The target is a putative pre-16S rRNA nuclease from Candidatus Beckwithbacteria.

Target sequence: MKYLAIDYGQKHIGLAISEGILAEPFGQFDSEADDKTVAKIIKICQEEQIDELVLGISENQMAVKVKAFAQILSQNLTLKIHLQDETLSSQLAKKHLLESGAKRKKRQTQNHQIAAAIILQEFLDNR

Starting nanobody, numbered sequentially along the chain: QVQLQESGGGLVQPGGSLRLSCAASGTDISYGRMGWYRQAPGKERELVASILGLDRTDYAESVEGRFTISRDNVKNTLYLQMNSLKPEDTAMYYCRDVVQDSWGQGTQVTVSS

The two are predicted to dock like this:
């Protein structure tokens, strides 16, 4: 079972992948209009032979945007899309990771794909 | 602006070796899915090798055992070590950041007697 997890953010999209048990960072890209972001996800799913999607969600203002994005994905893909409720400890780990990455001005960090791996590992551990 | 710049191609005799480099700027290529692709004249572009994480690699059957993909996360550079080169390896070789869907301009490898 091959999973792709998406950390959907206003500025950045982080991706993680798993073939069953261990989540691994997969890459990240800058957020664009949802139609372009969906097209990129579709191409990745095809090339990597993804079976199911995992999309992280928290009880905050982003939850509305995440649900809207999931709806657009479901209109364009036949893959199952899981909405993974993030625990408080996972939300704190993501926050600390992203804040530490922001201090590196010289180049983009990989922090968003690591954040996606935290989401995916939580999903895998609780399924 | 994401840029990928390949180098290290050239003319080599059968049985020779080349090392291709792909220097990345505008994106951090550590640990994410990166790949080398090639396109021979009159053929479609094909995947040659891919890497994910520290050591998860995959190779086209035609190059397995002869080619090695690796990367240096400090230099932000992807490599392809090509040994025991054959005339059928003649192609333009491209580096790709899979998630960005970004491609380099390519470096020519020519294997000829």
């Amino acid at each position: 079972m091959k999973y792709l997890a998406i950390d959907y953010g206003q500025k950045h999209i982080g991706l993680a992948i798993s073939e069953g048990i261990l989540a691994e960072p997969f890459g990240q890209f800058d957020s664009e209009a949802d139609d372009k972001t969906v097209a990129k996800i579709i191409k990745i799913c095809q090339e990597e032979q993804i079976d199911e999607l995992v999309l992280g969600i928290s009880e905050n203002q982003m939850a509305v945007k995440v649900k809207a994005f999931a709806q657009i994905l479901s209109q364009n893909l036949t893959l199952k899309i899981h909405l993974q409720d993030e625990t408080l400890s996972s939300q704190l780990a993501k926050k600390h990771l992203l804040e530490s990455g922001a201090k590196r001005k010289k180049r983009q960090t990989q922090n968003h794909q690591i954040a996606a791996a935290i989401i995916l590992q939580e999903f895998l551990d609780n399924r | 602006q994401v840029q990928l710049q390949e180098s290290g191609g050239g003319l080599v005799q059968p049985g020779g070796s080349l090392r291709l480099s792909c220097a990345a700027s505008g994106t951090d290529i550590s640990y994410g899915r990166m790949g080398w692709y090639r396109q021979a004249p009159g053929k479609e572009r094909e995947l040659v090798a891919s890497i994910l994480g520290l050591d998860r690699t995959d190779y086209a059957e035609s190059v397995e055992g002869r080619f090695t993909i690796s990367r240096d996360n400090v230099k932000n550079t992807l490599y392809l070590q090509m040994n025991s080169l054959k005339p059928e390896d003649t192609a333009m070789y491209y580096c790709r950041d899979v998630v960005q869907d970004s491609w380099g301009q390519g470096t020519q490898v020519t294997v000829s007697s």

All structures and outcomes here come from a structural model, so they are plausible predictions that remain unverified.

The first candidate, G32Y+R56N, underperforms the starting design by a wide margin in silico, with no reliable pose. Gly32 in CDR1 sits beside target Phe26 and Gly27, where a ring may not fit, while Asn56 removes the charge that CDR2 uses to pair with target Glu19 and Glu24.

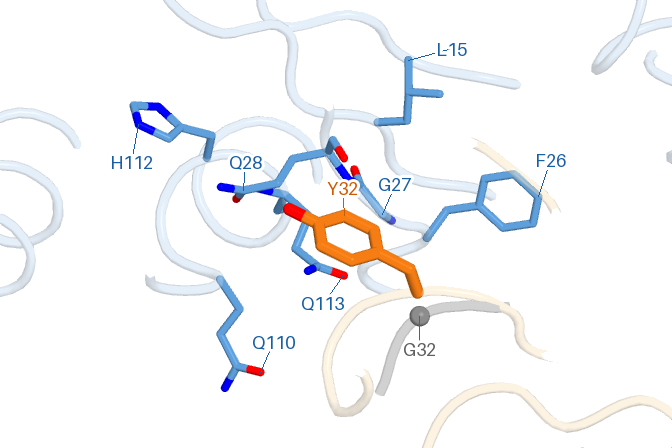
G32Y overlaid on the earlier pose near target Phe26, Gly27 and Gln113, with the old side chain gray, the new one orange and target residues blue. Each close-up shows one of several predicted models, with close polar atoms joined by dashes; only those that persist from model to model count as bonds in the text.

R33Y+V99P is expected to reduce affinity sharply, and the model cannot place it confidently. Arg33 in CDR1 makes a backbone-to-backbone hydrogen bond with target Phe26 and a salt bridge with Glu48. Val99 in CDR3 nestles against target Leu15, Ile44 and the Phe26–Phe29 strand. Tyrosine forfeits the charge, and proline may distort CDR3.

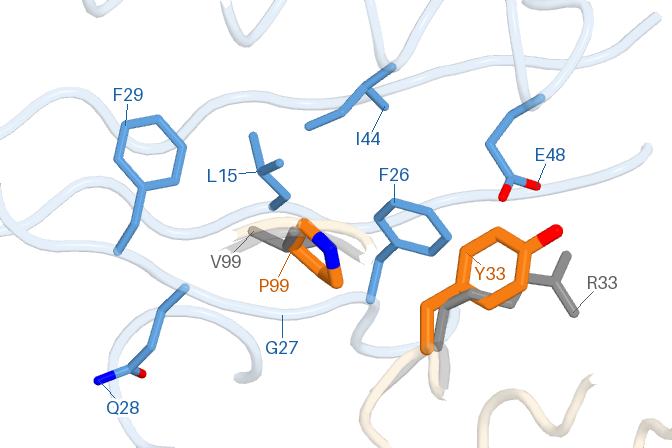
R33Y+V99P overlaid on the earlier pose, with target Phe26, Phe29, Ile44 and Glu48.

G26T+G53Q underperforms in silico. Thr26 in CDR1 gains a backbone hydrogen bond with target Gln108, but Gln53 in CDR2 only grazes target Glu24 and Pro25. Binder Tyr31 also loses its packing on target Gln110, which may outweigh the gain.

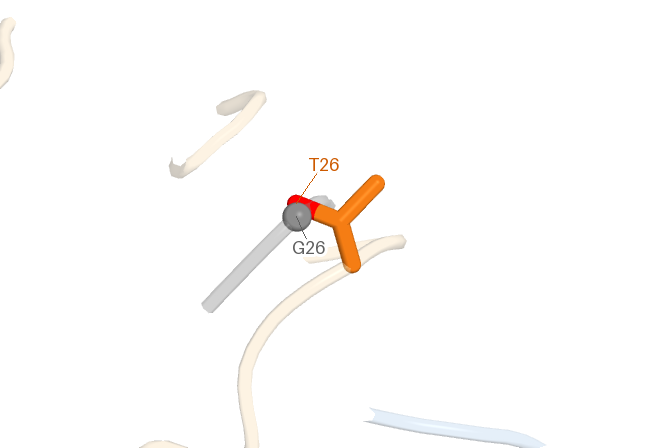
G26T, with no target residue near enough to draw.

With L52F+G53S, predicted affinity falls steeply and no dependable pose emerges. Leu52 in CDR2 rests on target Phe26, and Gly53 brushes target Glu24. Both substitutions add bulk, possibly more than this turn can accommodate.

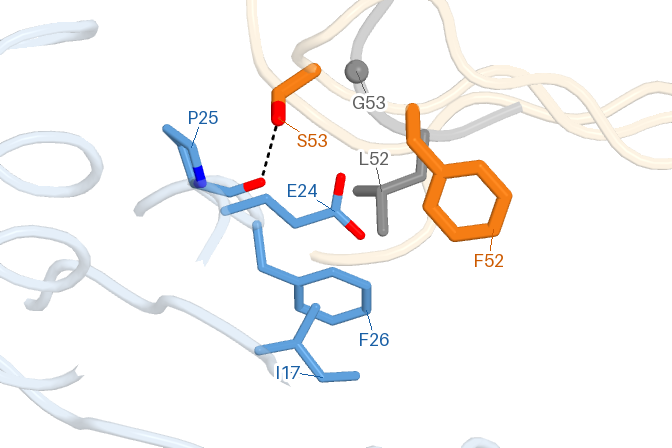
L52F+G53S beside target Ile17, Glu24, Pro25 and Phe26.

L52I+Q100F also underperforms badly in silico, leaving the pose uncertain. Isoleucine moves the branch point of the side chain that meets target Phe26. In CDR3, Gln100 lies on target Phe29 and hydrogen-bonds to the backbone of Gln28, a bond that a phenyl ring cannot supply.

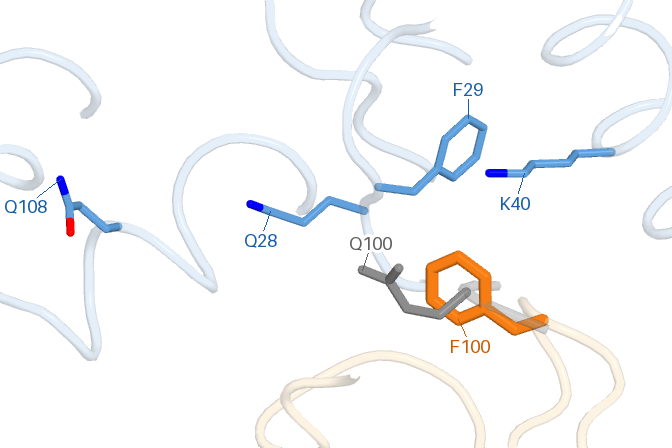
Q100F near target Gln28, Phe29 and Lys40.

A large reduction in affinity is expected from D28N+V99I. Asn28 in CDR1 gains packing on target Gln110, but Ile99 keeps only target Leu15, Phe26 and Ile44, losing Gly27 through Phe29. The backbone bond between binder Arg33 and target Phe26 also disappears, suggesting that the extra carbon may push the loops off the strand.

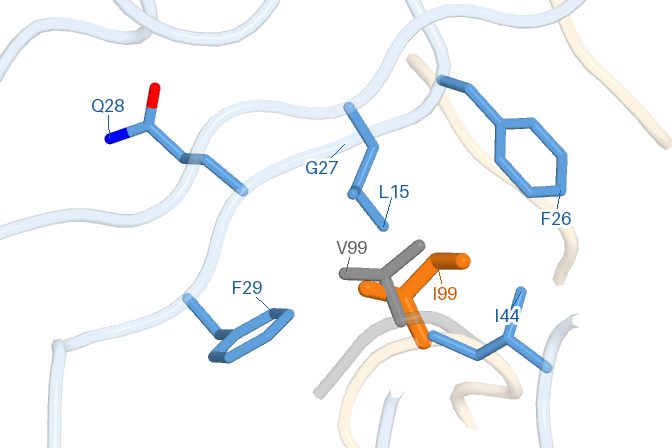
V99I among target Leu15, Phe26, Phe29 and Ile44.

D28L+R33K outperforms the starting design in silico and becomes the current lead. Asp28 only skims the target's Arg107–Gln110 stretch, whereas Leu28 packs on Gln108 and Gln110, and its backbone hydrogen-bonds to the latter. Lys33 preserves the arginine's interactions with target Phe26 and Glu48 while adding packing on Glu48. Leucine plausibly suits the nonpolar stems of the glutamines, though either substitution could explain the gain.

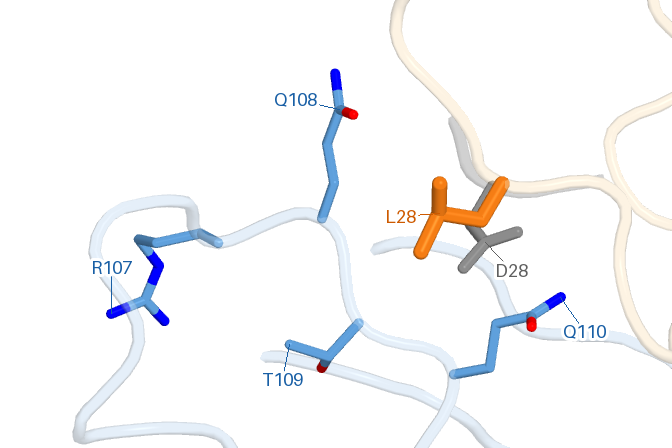
D28L beside target Arg107, Gln108, Thr109 and Gln110.

Added to this lead, T27S+R96W is expected to reduce affinity greatly, and yields no trustworthy pose. Thr27 in CDR1 hardly reaches target Gln108. Arg96 in CDR3 forms a salt bridge with target Glu47, despite the nearby positive Lys43, so trading it for a bulky neutral ring seems the likelier problem.

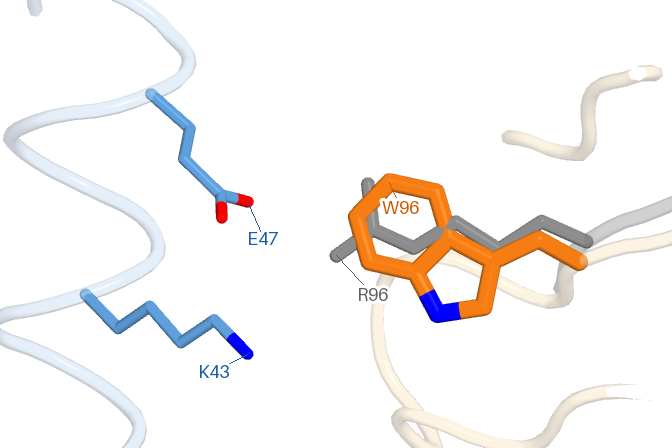
R96W next to target Lys43 and Glu47.

The L52Y+D101I candidate underperforms the current lead in silico. Tyr52 reaches target Ile17 as well as Phe26, while Ile101 in CDR3 replaces a salt bridge to target Lys43 with packing on Lys40 and Lys43. Binder Lys33 loses its backbone bond, and Arg56 its pairing with target Glu19. The added packing apparently cannot repay these polar losses.

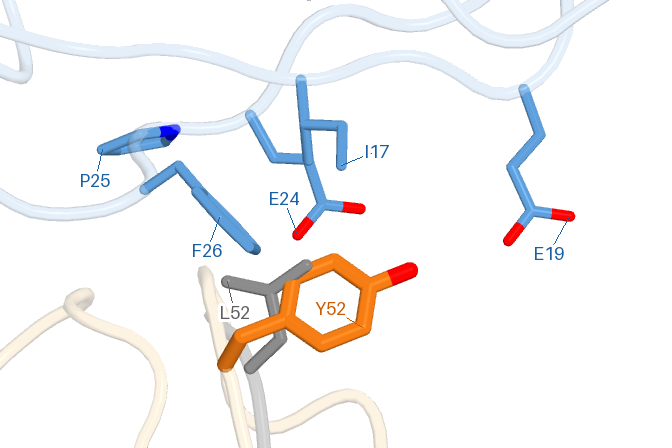
L52Y near target Ile17, Glu19, Glu24 and Phe26.

For R56Y+V99I, the expected reduction in affinity is severe, and the model finds no convincing pose. Tyr56 cannot form salt bridges with target Glu19 and Glu24, and isoleucine again enlarges a side chain that already seems to fit the target strand snugly.

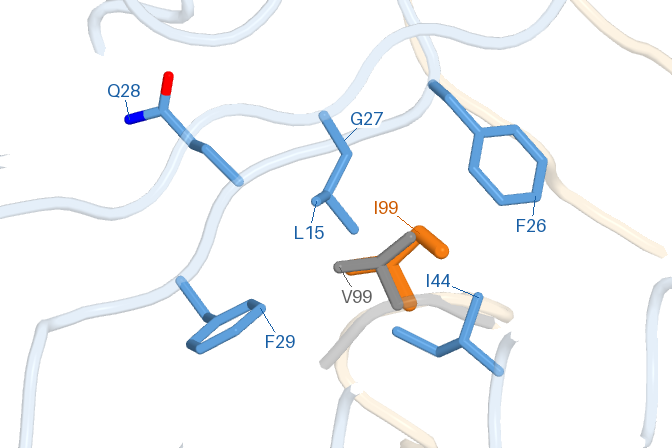
V99I facing target Leu15, Ile44 and the Phe26–Phe29 strand.

G32E+R96Q falls far short of the current lead in silico and has no reliable placement. The backbone of Gly32 hydrogen-bonds to target Gln113, and glutamate may crowd that spot with a charged group. Gln96 stays polar but gives up the salt bridge to target Glu47.

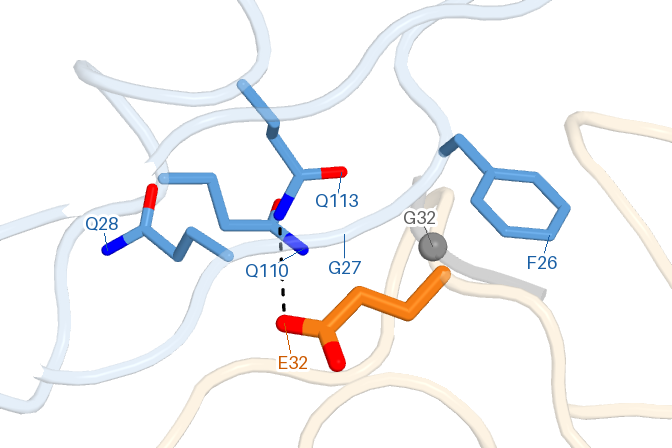
G32E near target Phe26, Gln28 and Gln113.

K33F+V98K is expected to reduce affinity heavily, with the pose unresolved. Phe33 cannot pair with target Glu48 as lysine does. Val98 in CDR3 only brushes target Phe26, Glu47 and Glu48, and a lysine there evidently does not compensate, despite the neighboring acids.

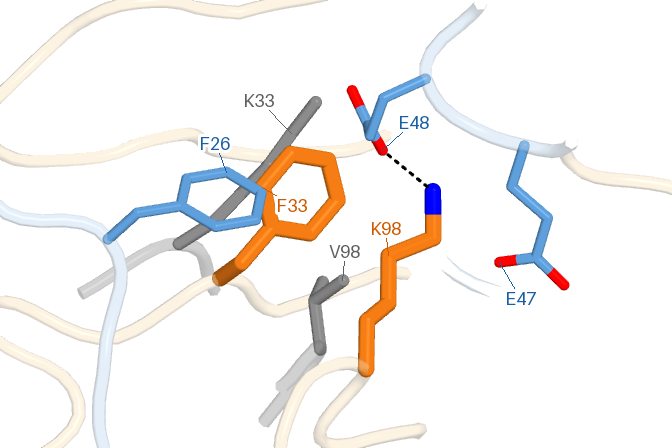
K33F+V98K with target Phe26, Glu47 and Glu48.

In silico, S30K+G32P underperforms by a long way. Ser30 in CDR1 hydrogen-bonds to target Gln110, while Lys30 instead contacts Gln113 through its backbone. Pro32 loses glycine's bond to target Gln113, and binder Leu28 no longer packs on target Gln108 or Gln110. The rigid proline may be reshaping the loop.

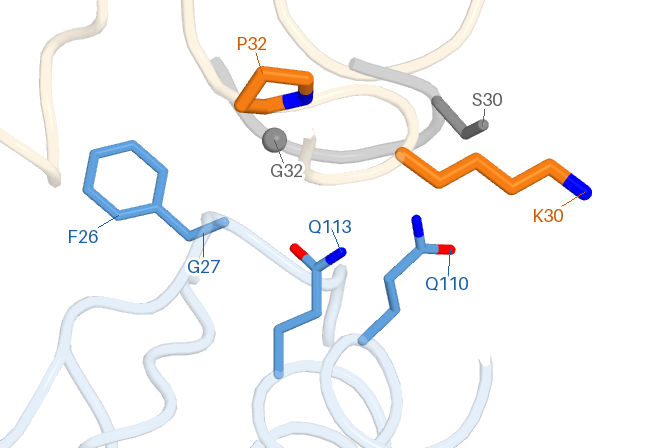
S30K+G32P near target Phe26, Gln110 and Gln113.

Predicted affinity drops sharply with L52T+G53T. The pose shifts, and Thr53 hydrogen-bonds to target Gln113 and the backbone of Pro25. However, Thr52 makes no lasting contact, and binder Leu28 lets go of target Gln108 and Gln110. Threonine may be too short and polar to replace leucine against target Phe26.

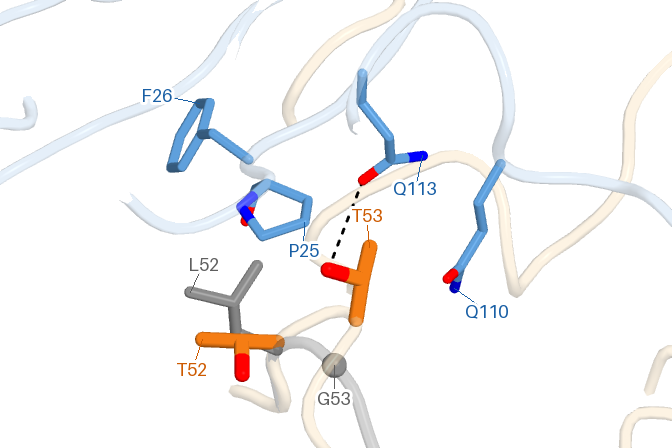
L52T+G53T near target Pro25, Phe26 and Gln113, with the old binder overlaid on the new pose.

S30Q+G32N is expected to enhance affinity and takes over as the current lead, keeping D28L+R33K. Gln30 gives up serine's bond to target Gln110 and finds no stable partner. Asn32 exchanges glycine's bond to target Gln113 for one to the backbone of Gln28. Binder Tyr31, Leu54 and Arg56 gain packing on target Gln113, Pro25 and Glu24, respectively, though some other CDR1 contacts lapse. A compact amide reaching the strand is a plausible explanation, but neither substitution is tested alone.

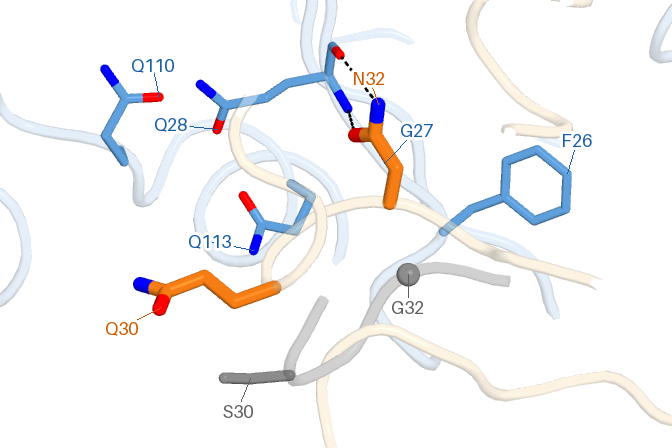
S30Q+G32N beside target Gly27, Gln28, Gln110 and Gln113.

The double reversion N32G+K33R strongly underperforms this lead in silico. Gly32 returns to target Gln113, abandoning the bond to Gln28. Arg33 keeps the salt bridge to target Glu48 but loses the backbone bond with Phe26 and approaches the positive Lys2. Losing these holds on the strand probably matters.

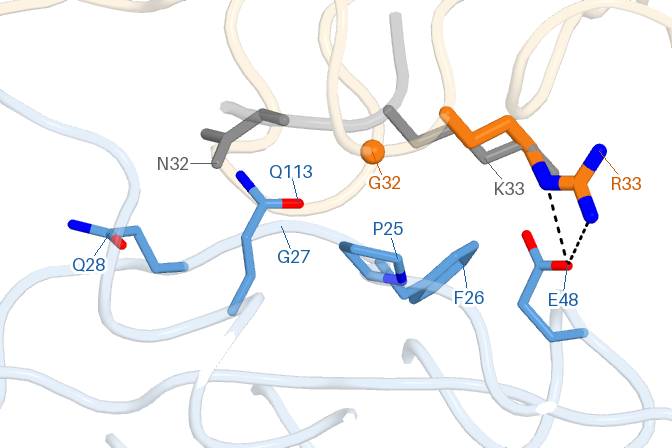
N32G+K33R with target Phe26, Gln28, Glu48 and Gln113.

N32Y+L52I is expected to reduce affinity drastically. The nanobody adopts a different pose, with Tyr32 on target Ile42, Cys45, Gln46 and Leu77, and Ile52 on target Asn76 through Thr78. Both positions leave the strand, which suggests a poor fit at the original site.

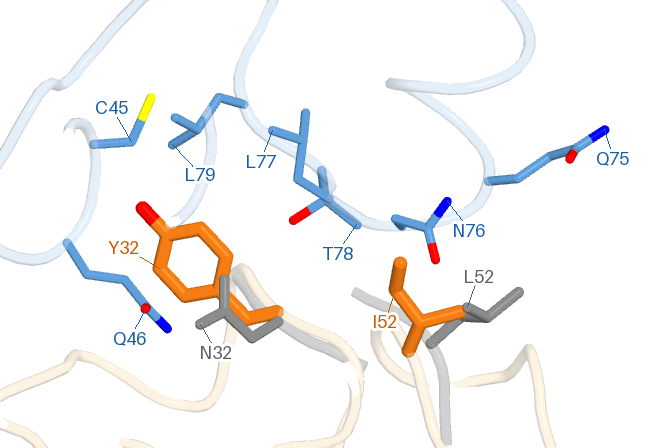
N32Y+L52I near target Cys45, Gln46 and Leu77, with the old binder overlaid on the new pose.

The R96G+V99R candidate greatly underperforms in silico, and its pose cannot be trusted. Gly96 erases the salt bridge to target Glu47, while Arg99 puts a long charged chain where valine packs between target Phe26 and Phe29.

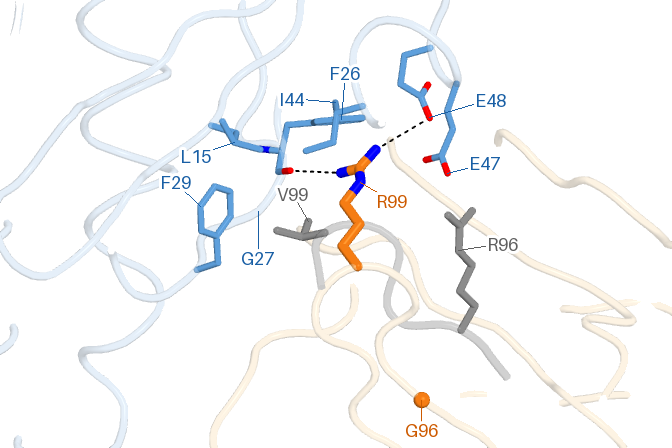
R96G+V99R among target Phe26, Phe29, Ile44 and Glu47.

V98N+D101W is expected to reduce affinity substantially. Asn98, like the valine, stays at the fringe, grazing target Glu47. Trp101 packs on target Lys43 and Ile44 but sacrifices the salt bridge to Lys43, again suggesting that charge is worth more here than bulk.

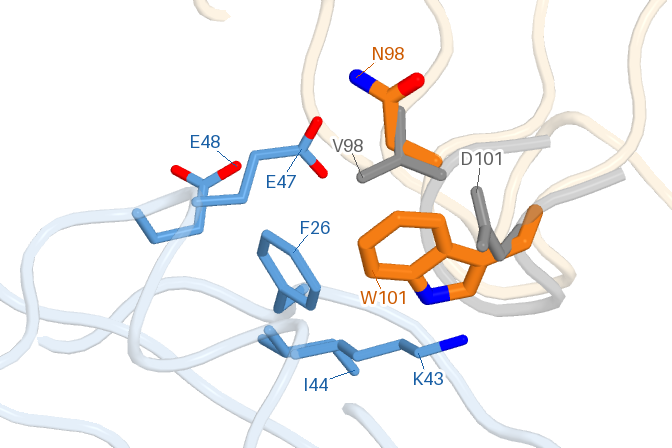
V98N+D101W near target Lys43, Ile44 and Glu47.

The best design overall carries D28L+S30Q+G32N+R33K. It far outperforms the starting nanobody in silico, and its interface is confidently predicted.

Final sequence: QVQLQESGGGLVQPGGSLRLSCAASGTLIQYNKMGWYRQAPGKERELVASILGLDRTDYAESVEGRFTISRDNVKNTLYLQMNSLKPEDTAMYYCRDVVQDSWGQGTQVTVSS

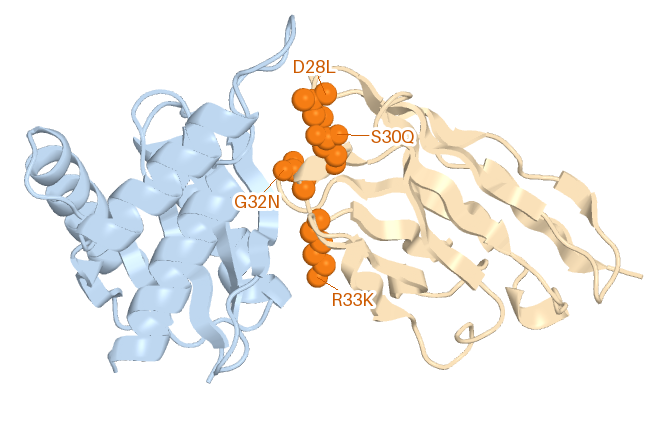
The final complex, with the target pale blue, the binder pale orange and the substituted side chains as orange spheres.

The predictions favor a binder that fits closely along the target's Glu24–Phe29 strand. That means valine at 99 and leucine at 52 against target Phe26, a small amide at 32 to reach the backbone of Gln28, and lysine at 33, whose backbone pairs with Phe26. Around this core, they favor complementary charges: binder Lys33 with target Glu48, Arg56 with Glu24, Arg96 with Glu47, and Asp101 with Lys43. Binder Tyr31 covers target Gln28, Gln110 and Gln113, Leu54 rests on target Pro25, and Gln100 ends up hydrogen-bonded to target Lys40.

The predictions disfavor neutralizing those charges, putting rings or glutamate at 32, and replacing Leu52, Gly53 or Val99, even conservatively. Because the substitutions come in pairs, these preferences for individual positions remain inferences.